# Reshaping a minibinder against a DUF4128 protein

The starting design is a helical minibinder of 93 residues that lies across the strands and neighbouring loops of a DUF4128 domain-containing protein.

Target sequence: MSHEIIQQLFEARLDVWAKAKGIPVAYPNVTFEPTPGAIYLRCFTLPAGTTSSDLGGYHRGFTGVFQISIVVPGGQGTGVAADIIAGLGQQFPLYSELSRPGFSVQVVSPPAPGPWISGDIADTKPVSIGYRADIF

Starting binder sequence: MELTLISKKQLKKHEKAINKMIELTKGAKNISELPEMALRIYLGSGGSESLFFALNAIKFYTFDVQQEYRKQGKDTSTINIKEMLEDLKKIVN

All structures and binding outcomes here come from prediction, not measurement.

The binder's helix 3 supplies most of the interface, setting F52, F53, F60 and F63 against the target, while D64 forms a salt bridge with target R42. Helix 2 rests on the target strand from L46 to A48, and the binder's N-terminal loop runs beside target I117 to G119. Each variant is compared with the parent sequence, meaning the best design up to that point. Replacements are always in the binder.

## 1. K59L

With K59L in helix 3, the design is far more likely to bind, by the model. The lysine lies against target F44 and hydrogen-bonds to target Q67. Leucine stays against target F44 and also reaches target L46, while binder N56 takes up a hydrogen bond to target Q67.

A nonpolar side chain probably suits this greasy patch because it avoids the cost of partly burying a charge. This variant becomes the parent sequence.

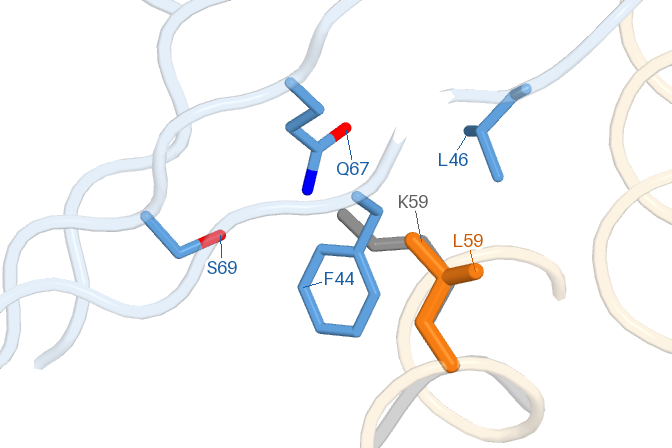
K59L is shown with the old side chain in gray, the new one in orange, and target F44, L46, Q67 and S69 in blue. Only one of the repeated predictions is pictured each time, with dashes for its possible hydrogen bonds; the text counts only contacts that most of the models share.

## 2. L24K

L24K, in helix 1, leaves the prediction about the same. Neither side chain makes lasting contact with the target, which may be why the added charge matters little. The parent sequence stays.

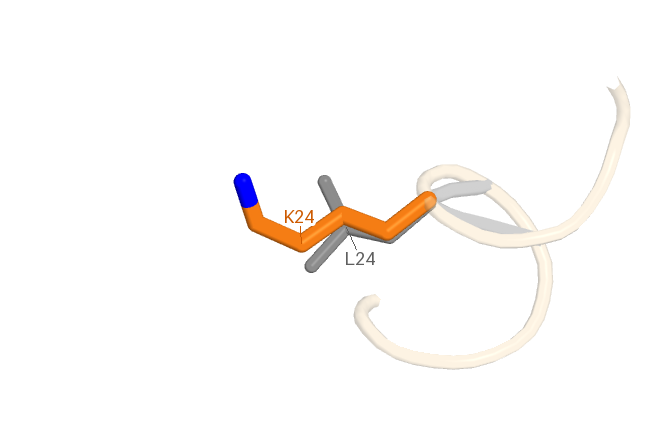
L24K is shown with no target residue near enough to draw.

## 3. S32E and R40N

Together, S32E and R40N in helix 2 perform on a par with the parent sequence in silico. Position 32 engages the target neither before nor after. Asparagine at 40 touches target A48 and hydrogen-bonds to its backbone, as arginine does in the parent sequence. Binder K71 gains contact with target T31, without evident benefit. Neither replacement is kept.

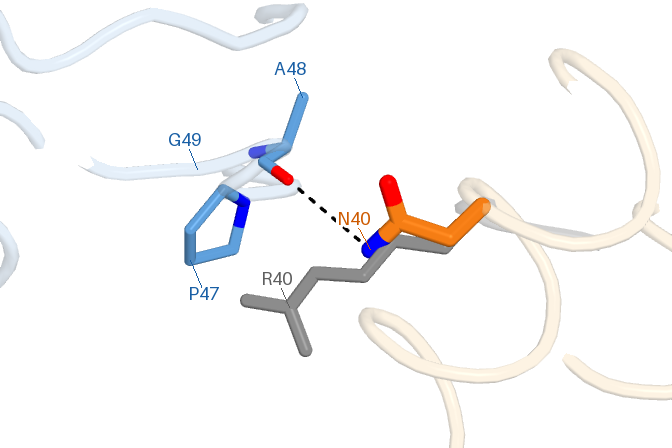
R40N appears beside target P47, A48 and G49.

## 4. R40N

R40N alone is expected neither to help nor to hurt. The contact and backbone hydrogen bond with target A48 again survive, suggesting that a neutral donor can do this job as well as a charged one. The parent sequence retains arginine.

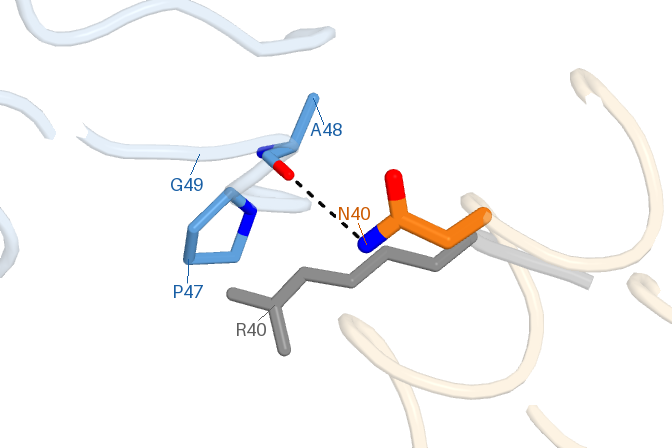
The single replacement R40N is drawn with target P47, A48 and G49.

## 5. R40H and Q67V

The variant combining R40H and Q67V comes out far behind in the prediction. Histidine only grazes target A48 and loses the hydrogen bond there. Binder Q67 bonds to the backbone of target V30 and F32 and touches target T31, whereas valine, with no polar side-chain group, holds none of these.

Losing polar anchors at separate sites plausibly explains the drop, though neither replacement can be blamed alone. Both are discarded.

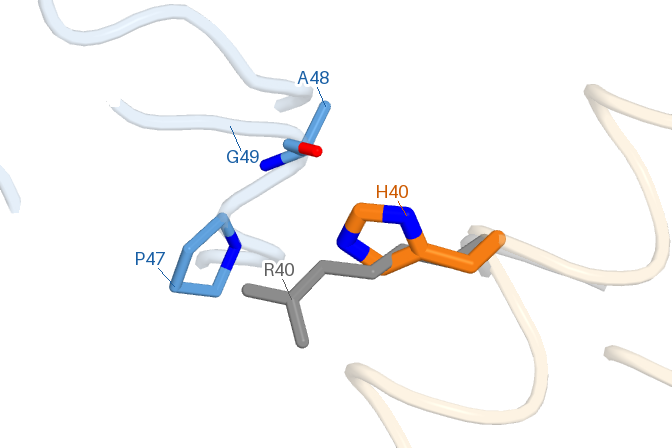
R40H is seen next to target P47, A48 and G49.

## 6. N19L and E36K

Pairing N19L with E36K makes little predicted difference. Position 19 in helix 1 has no stable target contact in either form. Position 36 leans on target P47 with either charge, so that contact probably depends on the side chain's carbon stem. Binder Q10 picks up target I117, but the parent sequence is unchanged.

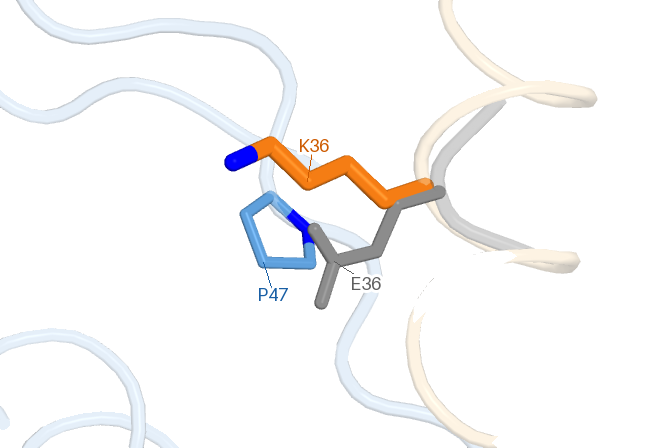
E36K is shown with target P47.

## 7. K20E and P35Y

Carrying K20E and P35Y, the design outperforms the parent sequence in silico. Position 20 has no lasting target contact as either residue. In helix 2, proline only brushes target L46, while tyrosine lies against both target F44 and L46. Elsewhere, binder F63 gains target Y27, binder Q67 loses target T31, and binder R70 shifts its hydrogen bond from the backbone of target P28 to that of N29.

The aromatic ring is the likelier cause, since it extends coverage of the patch under binder L59, but this pair does not separate the effects. Both replacements enter the parent sequence.

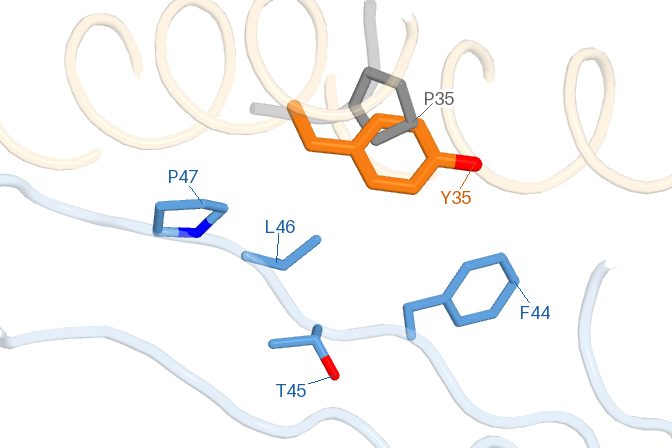
P35Y is drawn alongside target F44, T45, L46 and P47.

## 8. I6G

I6G, in the N-terminal loop, comes out level in the prediction. Isoleucine's contact with target I117 gives way to a backbone hydrogen bond with target D120, which binder K8 also bonds. Binder L5 moves from target R42 and V71 to I117, and binder F60 trades target I117 for a backbone hydrogen bond with target R42. These gains and losses appear to cancel, and isoleucine stays.

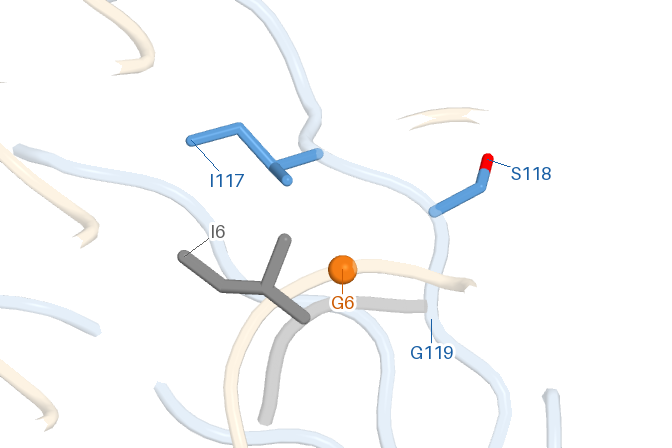
I6G is shown near target I117, S118 and G119.

## 9. F60E and F63W

With F60E and F63W in helix 3, the design is about as likely to bind as before, by the model. Glutamate keeps target F44, gives up target I117 and T124, and forms a salt bridge with target R42. Tryptophan exchanges target Y27 and P28 for F32 and hydrogen-bonds to the backbone of target A26. New polar bonds may offset the lost packing. Neither replacement is carried forward.

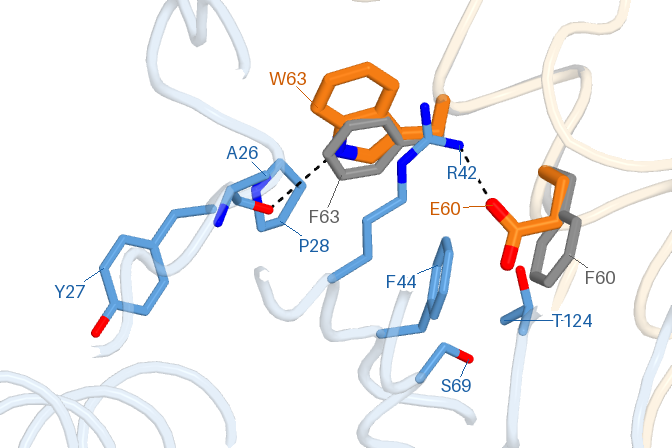
F60E and F63W appear among target A26, Y27, P28, R42, F44, S69 and T124.

## 10. R70H

R70H matches the parent sequence in silico. Histidine preserves the hydrogen bond to the backbone of target N29 and adds contact with target T31. Arginine's length and charge therefore seem dispensable, although it remains in the parent sequence.

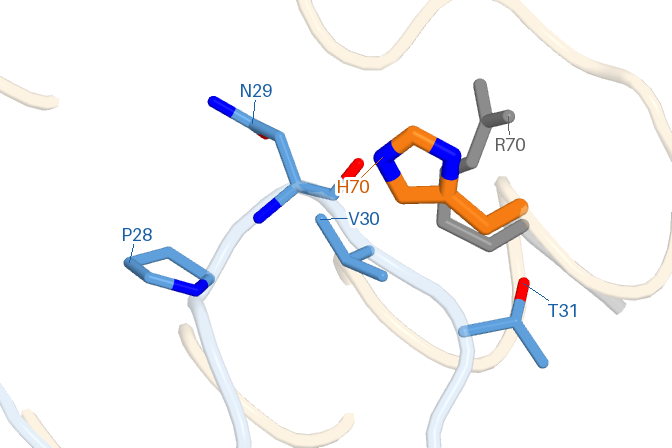
R70H is drawn by target P28, N29, V30 and T31.

## 11. Q66M and R70K

Introducing Q66M and R70K has no clear effect on predicted binding. Methionine settles against target P28, which glutamine only skims, and lysine maintains the backbone bond to target N29. The extra contact with this loop apparently adds little, and the pair is set aside.

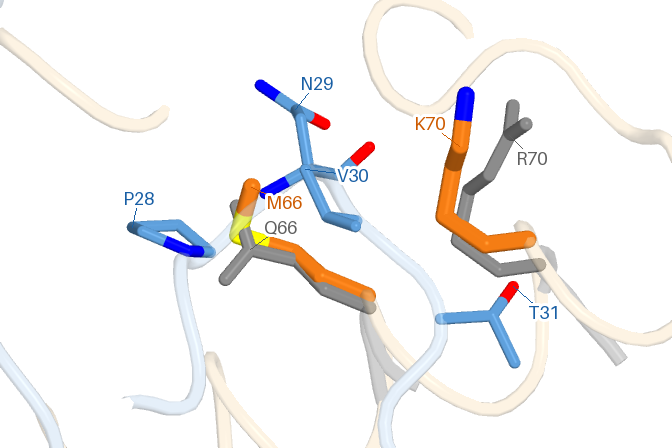
Q66M and R70K are shown with target P28, N29, V30 and T31.

## 12. L39F and Q67V

The L39F and Q67V variant is expected to bind about as well as the parent sequence. Phenylalanine covers target L46, A48 and V65, just as leucine does. Valine again loses the bonds to target V30 and F32, and binder R70 loses its bond to target N29.

Q67V is thus not always as costly as variant 5 might suggest, though both its partner replacement and the parent sequence differ here. Neither change is adopted.

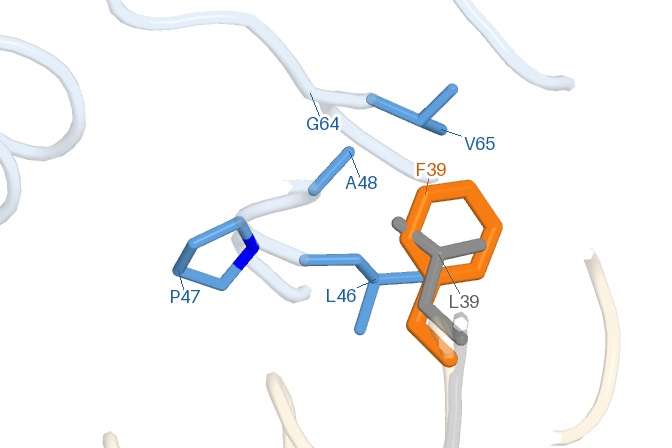
L39F is seen with target L46, P47, A48, G64 and V65.

## 13. F52Y

F52Y, in helix 3, ends up roughly even in the prediction. Tyrosine retains target P115 and P126, adds target G114 and I117, and hydrogen-bonds to the backbone of target P115. Binder L55 also reaches target L46. The contacts do not explain why these additions bring no gain. Phenylalanine stays.

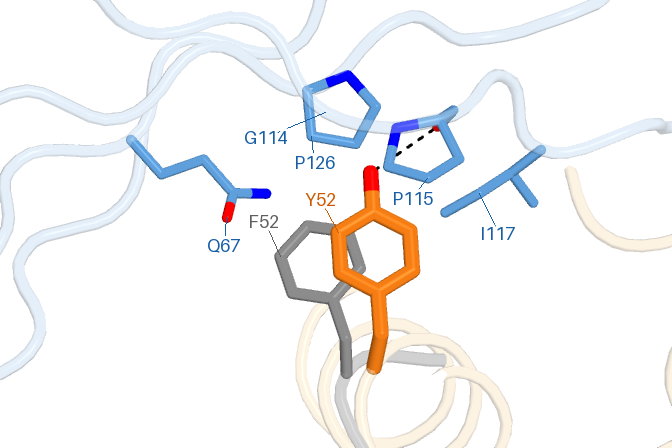
F52Y appears with target Q67, G114, P115, I117 and P126.

## 14. Y35G

Y35G is expected to hurt. Glycine loses target F44 and scarcely reaches target L46, and new contacts from binder Q67 and R70 to target T31 and V30 do not compensate. Because binder E20 is still present, this result supports the ring as the source of the gain in variant 7. The parent sequence keeps tyrosine.

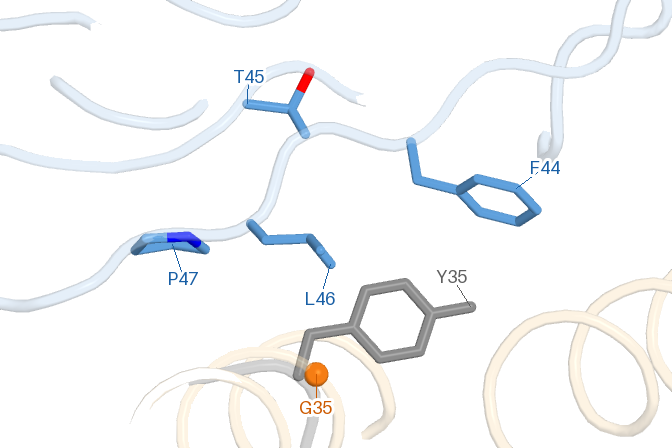
Y35G is shown beside target F44, T45, L46 and P47.

## 15. N56T and D64E

N56T with D64E leaves the modelled outcome essentially unchanged. Threonine holds target I117 but drops the hydrogen bond to target Q67, while glutamate preserves the salt bridge with target R42. New hydrogen bonds from binder T4 and Q10 to target D120 and S118 may balance the loss. The parent sequence stands.

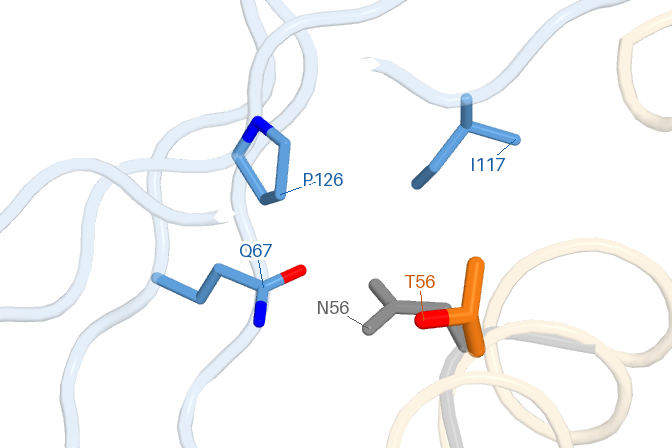
N56T is drawn with target Q67, I117 and P126.

## 16. L39K

L39K is expected to give a weaker binder. Lysine still reaches target L46 and V65 but loses target A48, and binder R40 loses its hydrogen bond there too. Since phenylalanine is tolerated in variant 12, the likely problem is a charge on a nonpolar surface. Leucine is retained.

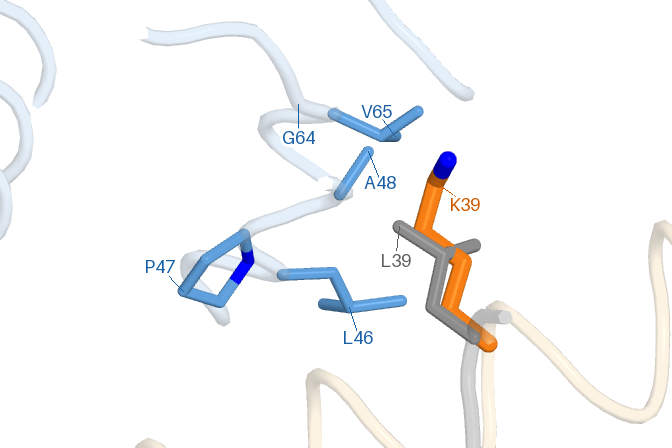
L39K is shown among target L46, P47, A48, G64 and V65.

## 17. I6V and F63W

Combining I6V and F63W yields a variant that underperforms in silico. Valine keeps the contact with target I117. Tryptophan behaves as in variant 9, gaining target F32 and a backbone bond to target A26 while losing target Y27 and P28.

The larger ring may fit less well without F60E beside it, or the shorter valine may cost some packing; the contacts do not settle which. Neither replacement is kept.

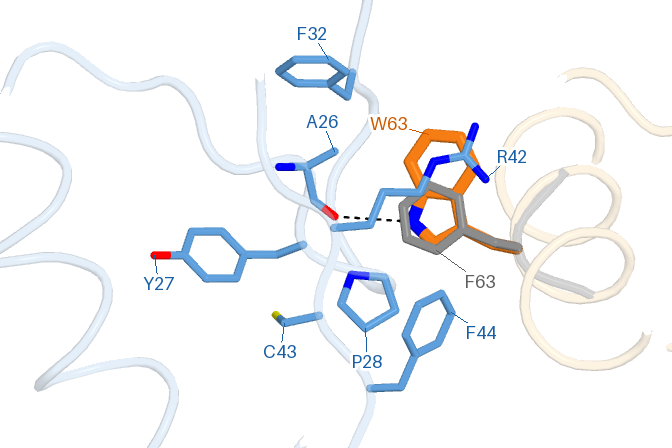
F63W appears with target A26, Y27, P28, F32, R42, C43 and F44.

## The resulting design and what the target favors

The best design is variant 7, which carries K20E, P35Y and K59L. It comes out far ahead of the starting design in the prediction, and its interface is modelled with confidence.

Final binder sequence: MELTLISKKQLKKHEKAINEMIELTKGAKNISELYEMALRIYLGSGGSESLFFALNAILFYTFDVQQEYRKQGKDTSTINIKEMLEDLKKIVN

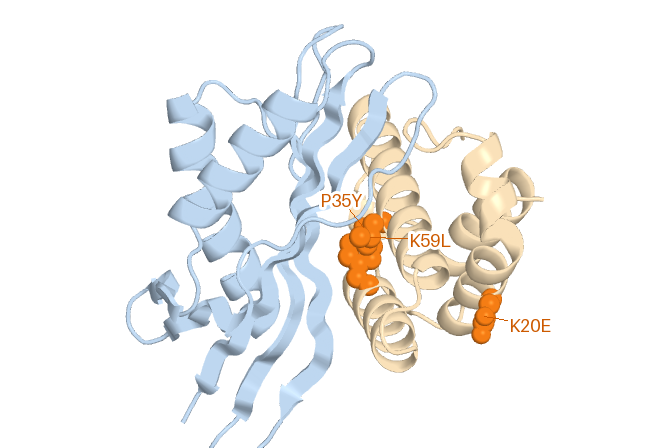
The whole final complex shows the target in pale blue, the binder in pale orange, and the side chains changed by K20E, P35Y and K59L as orange spheres.

Above all, the predictions favor hydrophobic coverage of target F44, L46 and V65. On the binder, that means leucine at 59, a ring such as tyrosine at 35, and leucine or perhaps phenylalanine at 39. Binder F52, F53, F60 and F63 extend the packing toward target P115, I117 and P28, although the alternatives tried at 52, 60 and 63 bring no predicted gain.

Around this core, the predictions accept several polar options: arginine or asparagine at binder 40 for the backbone of target A48, an acid at 64 for target R42, and arginine, histidine or lysine at 70 for the backbone of target N29. Extra contacts along the target's loops offer little evident advantage.

The predictions disfavor lysine at binder 39 or 59, glycine at 35, and the combinations R40H with Q67V and I6V with F63W.